# A nanobody against a Clostridium LuxR-family protein

The target is a LuxR-family regulatory protein from Clostridium, possibly a single domain of it. Its site is largely helical, combining lysines, a glutamate and hydrophobic side chains with serine- and glycine-containing loops.

Target sequence: MKENKELFWDATIEDVKRGFTEDEDSYKCIICEEDFTKGRIYEIDNMLFDAKKATEIHIGKKHGSTLEYLLNMNTSFTGLTEVQRELLLLISSGLSDKDIAKKLGVANSTIRNHRYKLREKEKQARMFLAIMELLSNGTNK

Starting nanobody: EVQLVESGGGVVQPGGSLRLSCVASRIDYVLPLVAWYRQTPGNQRDWLATIFGSGLTIYADSVKGRFTVSRDNAKNTVYLQMNSLRPEDTALYYCRDVLGDYWGQGTLVTVSS

Here is the predicted structure of the unmutated complex.
């Protein structure tokens, strides 16, 4: 499946999380670019849905989850190491740290250290976003 | 809001098989990431298996080779096929929507001779 890099670069964090963007007339799946026209009624599994709900159902049925999609993206886009990607996948599966450590053949402290590093990455990302938002608030077009 | 519903539990002889089902209470809620757990009285819930939206599966060592998790996206249903059942598999079995943190009420499986 070919990634749509333009749509991802222009999307807000909320659009990336939910898996679709919205404009005046439509919703668009960020993964495959399928359009859902506002005001149109969609029939899915013999039930009728508005465009927004149809978009949500499409993403779940066609693509699984956006979390899974993001974790499988090229790591150059996410900034994750392969180890971090594997760990996040296992965490998302509902395993405890004890079970993750057992499955990977590592000490519990190793898992705790990786979680610490992931938390630090998240904090740094938030600070960077805040900086960039403050800089962009000073530009009007 | 969203509730998960397990079904398919029952009484079975050692060596027997059962197939459990997990569905969401709302037809418009697509199950994204489902894990199966079981619980015996006085103990915490034990993780058994997880299936991702893509169909990728992972299993606890205790059930690998005997249990298979699968999904039917057309029916919006997740299944747990349990084979070669043993008395120690007797438990209340739960499905969980991991991302939304929704749980079912559980379905009882009893394995006895």

Numbering is sequential along each chain, without an antibody numbering scheme. All structures and outcomes are computed, and none is confirmed by experiment. Each round makes one substitution in the current lead, the best design so far.

## The CDR2 loop

Problem 1. Binder Phe52 packs against target Glu68, Leu89 and Ser93. What does Phe52 to Leu do?

Solution. Predicted affinity falls, and no reliable pose emerges. In this background, the smaller side chain may fill the space less well.

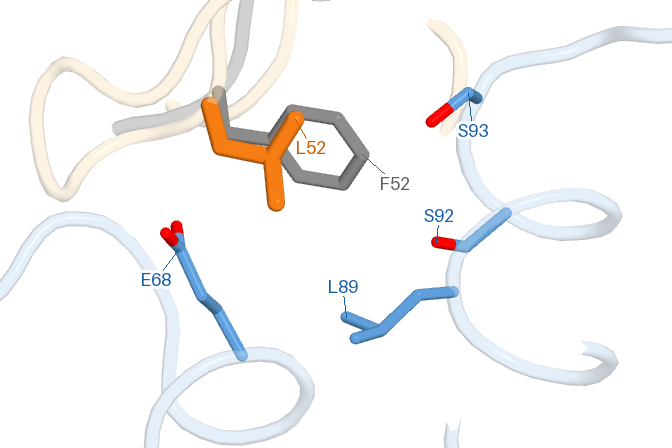
Phe52 to Leu, with the old side chain gray, the new one orange, and target Glu68, Leu89, Ser92 and Ser93 blue. Only one of the repeated predictions is pictured each time, with dashes for its possible hydrogen bonds; the text follows the consensus of the predictions, so the two can differ.

Problem 2. Binder Gly53 hydrogen-bonds through its backbone to target Glu68. How does Gly53 to Tyr fare?

Solution. It ranks worse, and its placement is uncertain. A ring may crowd this close backbone approach.

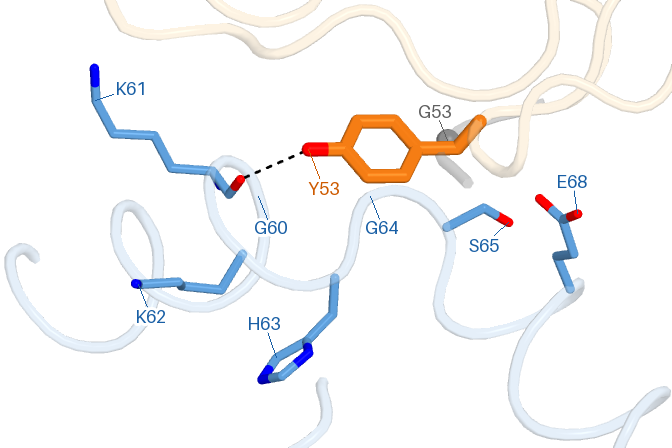
Gly53 to Tyr near target Gly64, Ser65 and Glu68.

Problem 3. Binder Phe52 still rests on target Glu68, Leu89 and Ser93. What about Phe52 to Asn?

Solution. The calculation disfavors it and cannot position it confidently. A short polar amide probably replaces nonpolar packing poorly.

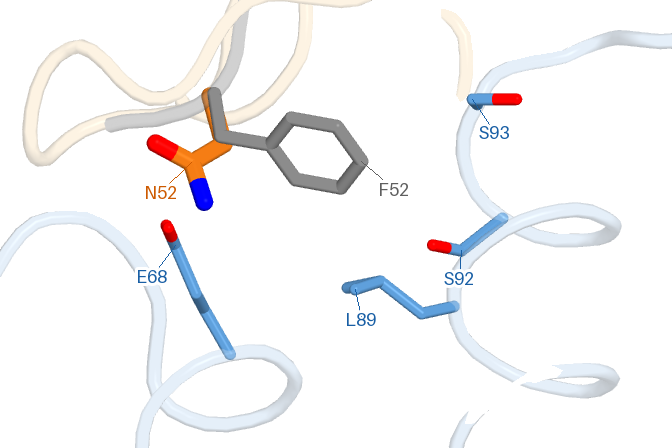
Phe52 to Asn, overlaid on the earlier pose, with target Glu68, Leu89 and Ser93.

Problem 4. Binder Ser54 hydrogen-bonds to target Glu68 through both backbone and side chain. What follows from Ser54 to Lys?

Solution. Predicted affinity rises, making this the current lead. Lys54 keeps the backbone bond, hydrogen-bonds to the backbone of target Lys62, and packs against His63 and Gly64. Binder Leu33 also gains packing on target Glu68, and binder Asn73 a backbone hydrogen bond to target Lys61. Lysine's reach likely outweighs the lost hydroxyl bond.

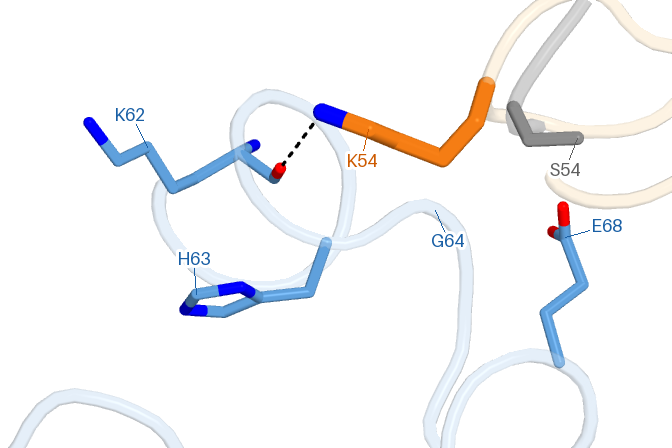
Ser54 to Lys beside target Lys62, His63, Gly64 and Glu68.

Problem 5. Binder Gly53 retains its backbone bond to target Glu68. How does Gly53 to Leu compare?

Solution. It ranks far worse, without a dependable pose. Together with tyrosine, this suggests little room for bulk, or a backbone shape that suits glycine.

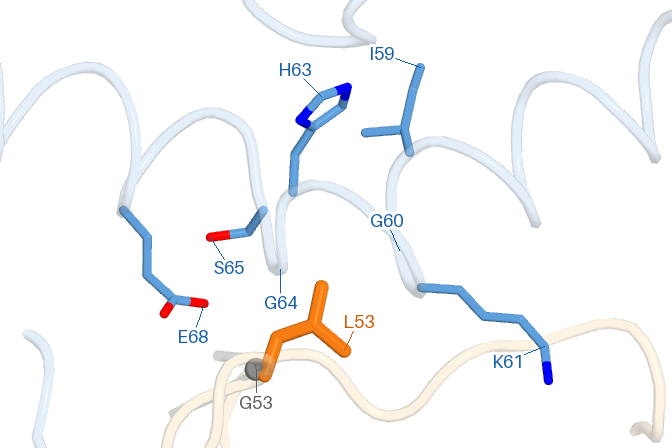
Gly53 to Leu, overlaid on the earlier pose, with target Gly64, Ser65 and Glu68.

## CDR1 and CDR2

Problem 6. Binder Pro32 only grazes target Gly64, Ser65 and Glu68. What does Pro32 to Tyr bring?

Solution. Predicted affinity falls sharply, and the pose becomes uncertain. Proline's light contacts do not explain this; its rigidity may shape the loop.

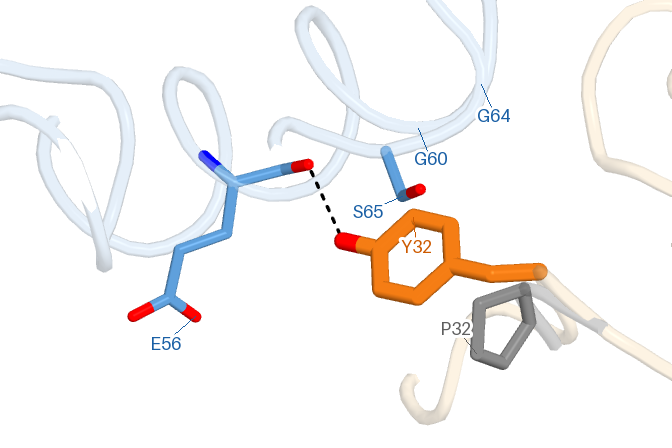
Pro32 to Tyr near target Glu56, Gly60, Gly64 and Ser65.

Problem 7. Binder Asp28 packs against target Phe49 and Lys53, forming a salt bridge with the latter. How does Asp28 to Ser rank?

Solution. It ranks worse, with no trustworthy placement. Neutral serine cannot form the salt bridge, which is the likely cost.

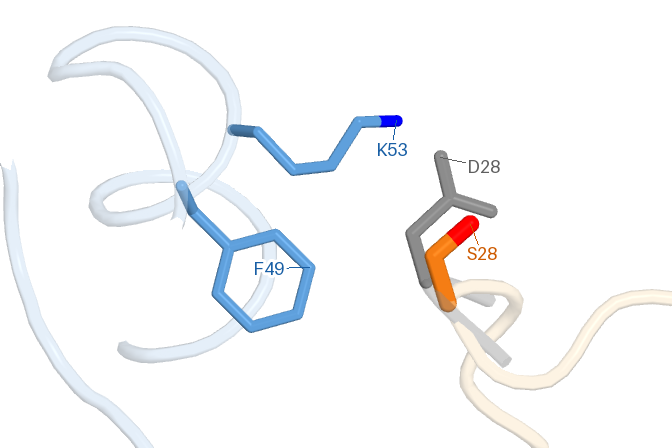
Asp28 to Ser, overlaid on the earlier pose, with target Phe49 and Lys53.

Problem 8. Binder Phe52 lies against target Glu68, Leu89 and Ser93. What is the effect of Phe52 to Tyr?

Solution. The calculation strongly disfavors it and yields no reliable pose. The added hydroxyl may lack room or a bonding partner.

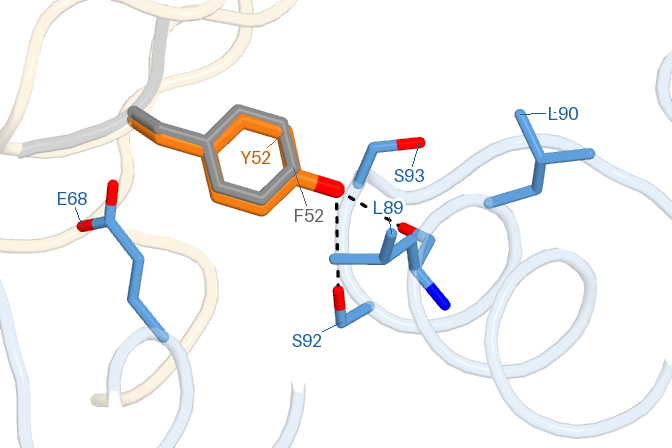
Phe52 to Tyr among target Glu68, Leu89, Leu90, Ser92 and Ser93.

## Around target Ser92 and Ser93

Problem 9. In CDR3, binder Val98 packs against target Ser93 and Gly94. What happens with Val98 to Thr?

Solution. It is favored by the calculation and becomes the current lead. Thr98 still touches Ser93 and hydrogen-bonds to the backbone of target Ser92, although binder Ile58 loses packing on target Lys103. Threonine resembles valine in shape, so its hydroxyl probably supplies the gain.

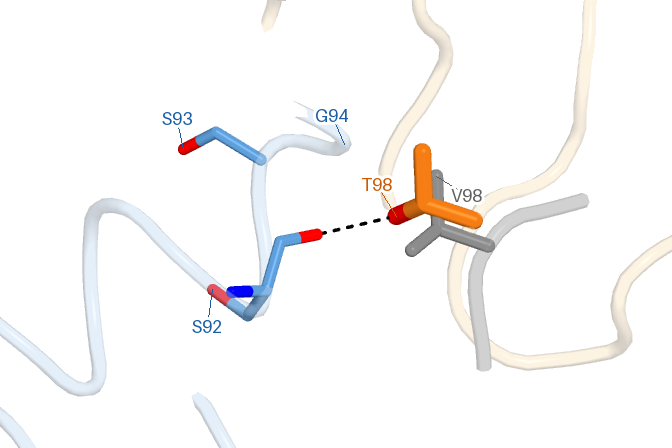
Val98 to Thr beside target Ser92, Ser93 and Gly94.

Problem 10. Binder Phe52 contacts target Glu68, Leu89 and Ser93. How does Phe52 to Lys perform?

Solution. Predicted affinity falls steeply, and the placement is unresolved. Partly burying a charge may cost more than nearby Glu68 can repay.

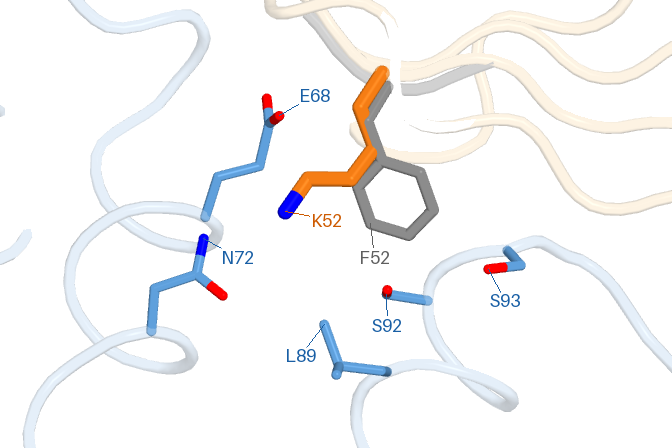
Phe52 to Lys, overlaid on the earlier pose, with target Glu68, Leu89 and Ser93.

Problem 11. Binder Phe52 has those same partners, and the current lead carries Lys54 and Thr98. What does Phe52 to Leu do here?

Solution. It ranks better and is carried forward. Leu52 packs only against target Glu68, and binder Leu99 loses contact with target Leu67, so contacts do not explain the gain. The reversal from round 1 suggests that Lys54, Thr98 or both change what fits here.

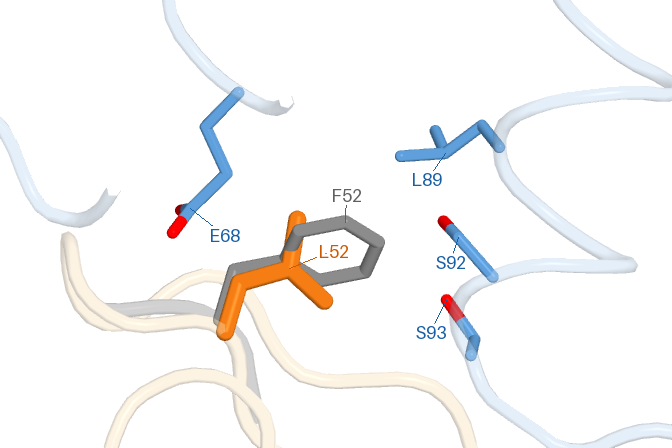
Phe52 to Leu with target Glu68, Leu89, Ser92 and Ser93.

Problem 12. Binder Leu33 packs against target Glu68 and Ser92. What comes of Leu33 to Ile?

Solution. Predicted affinity rises, and the current lead takes on Ile33. It keeps only the Glu68 contact, while binder Thr98 stops packing against target Ser93. These losses offer no explanation; branching nearer the backbone might steady the local structure.

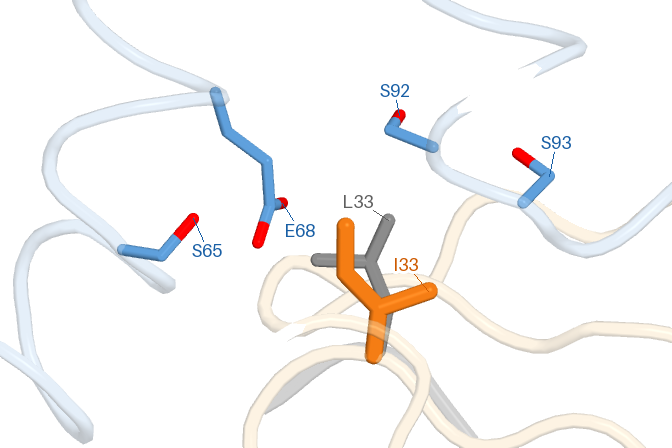
Leu33 to Ile near target Ser65, Glu68, Ser92 and Ser93.

## The target's charged side chains

Problem 13. Binder Arg26 sits near target Lys53, which is also positive. How does Arg26 to Asp fare?

Solution. It ranks far worse and has no convincing pose. Simple charge pairing would suggest a gain, so the contacts leave this unexplained.

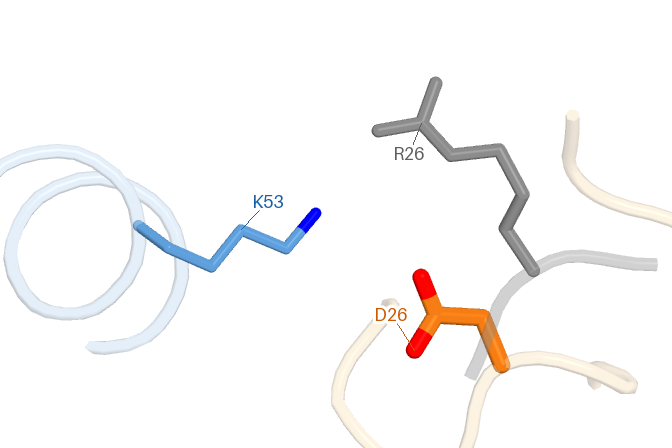
Arg26 to Asp near target Lys53.

Problem 14. Binder Leu52 packs against target Glu68. What follows from Leu52 to Lys?

Solution. It is heavily disfavored by the calculation, and its pose is uncertain. As in round 10, this spot seems ill-suited to a positive charge.

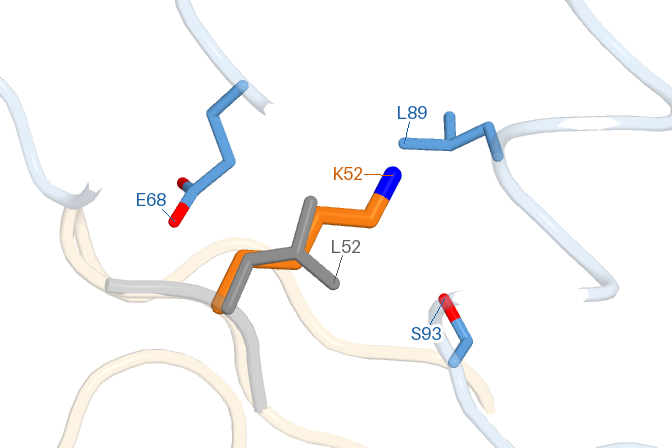
Leu52 to Lys, overlaid on the earlier pose, with target Glu68, Leu89 and Ser93.

Problem 15. Binder Leu52 remains against target Glu68. What about Leu52 to Trp?

Solution. Predicted affinity falls. Trp52 packs against target Glu68, Leu89 and Ser93 and hydrogen-bonds to Ser92, but binder Trp47 loses contact with target Asp99. The large ring may displace the surrounding interface.

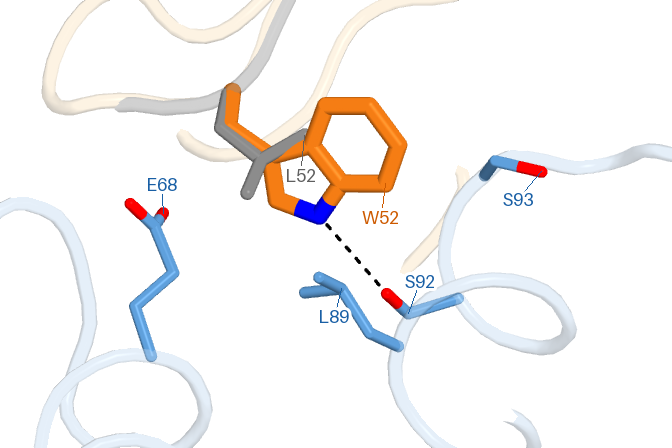
Leu52 to Trp among target Glu68, Leu89, Ser92 and Ser93.

Problem 16. Binder Ile58 lightly brushes target Leu90, Ser93 and Lys103. What does Ile58 to Glu do?

Solution. It ranks far worse, even though Glu58 forms a salt bridge with Lys103 and binder Ile33 gains packing on target Ser92. The contacts do not account for this; stripping water from the carboxylate may be too costly.

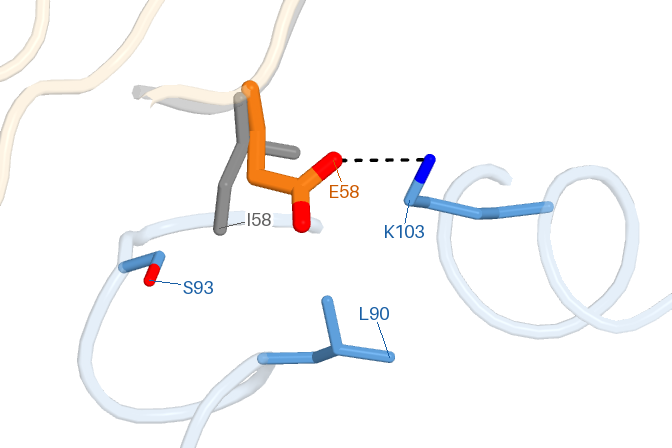
Ile58 to Glu beside target Leu90, Ser93 and Lys103.

## The whole interface

The best design comes from round 12 and combines Leu33 to Ile, Phe52 to Leu, Ser54 to Lys and Val98 to Thr. It ranks far better than the start, with a confidently predicted interface.

Final nanobody: EVQLVESGGGVVQPGGSLRLSCVASRIDYVLPIVAWYRQTPGNQRDWLATILGKGLTIYADSVKGRFTVSRDNAKNTVYLQMNSLRPEDTALYYCRDTLGDYWGQGTLVTVSS

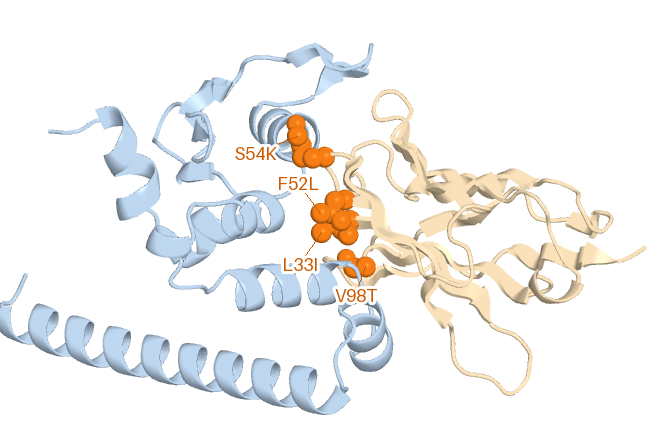
The final complex, with the target pale blue, the binder pale orange and the substituted side chains as orange spheres.

The predictions favor compact nonpolar side chains against target Glu68: binder Ile33 and, given Lys54 and Thr98, Leu52. They also favor bonds to the target's backbone, from the long Lys54 to target Lys62 and from the small, polar Thr98 to target Ser92. Binder Gly53 and Pro32 are best kept, as are acidic Asp28 and basic Arg26 near target Lys53.

Positions never varied also carry the modelled interface. Binder Tyr37 and Thr50 hydrogen-bond to the backbone of target Gly94 and Ser93, while binder Ile27, Val30, Trp47 and Leu99 pack against target Met47, Ile57, Leu95 and Leu67, respectively.

The predictions disfavor bulk at binder positions 32 and 53, polar or oversized side chains at 52, and acids at 26 or 58, even with a target lysine close by.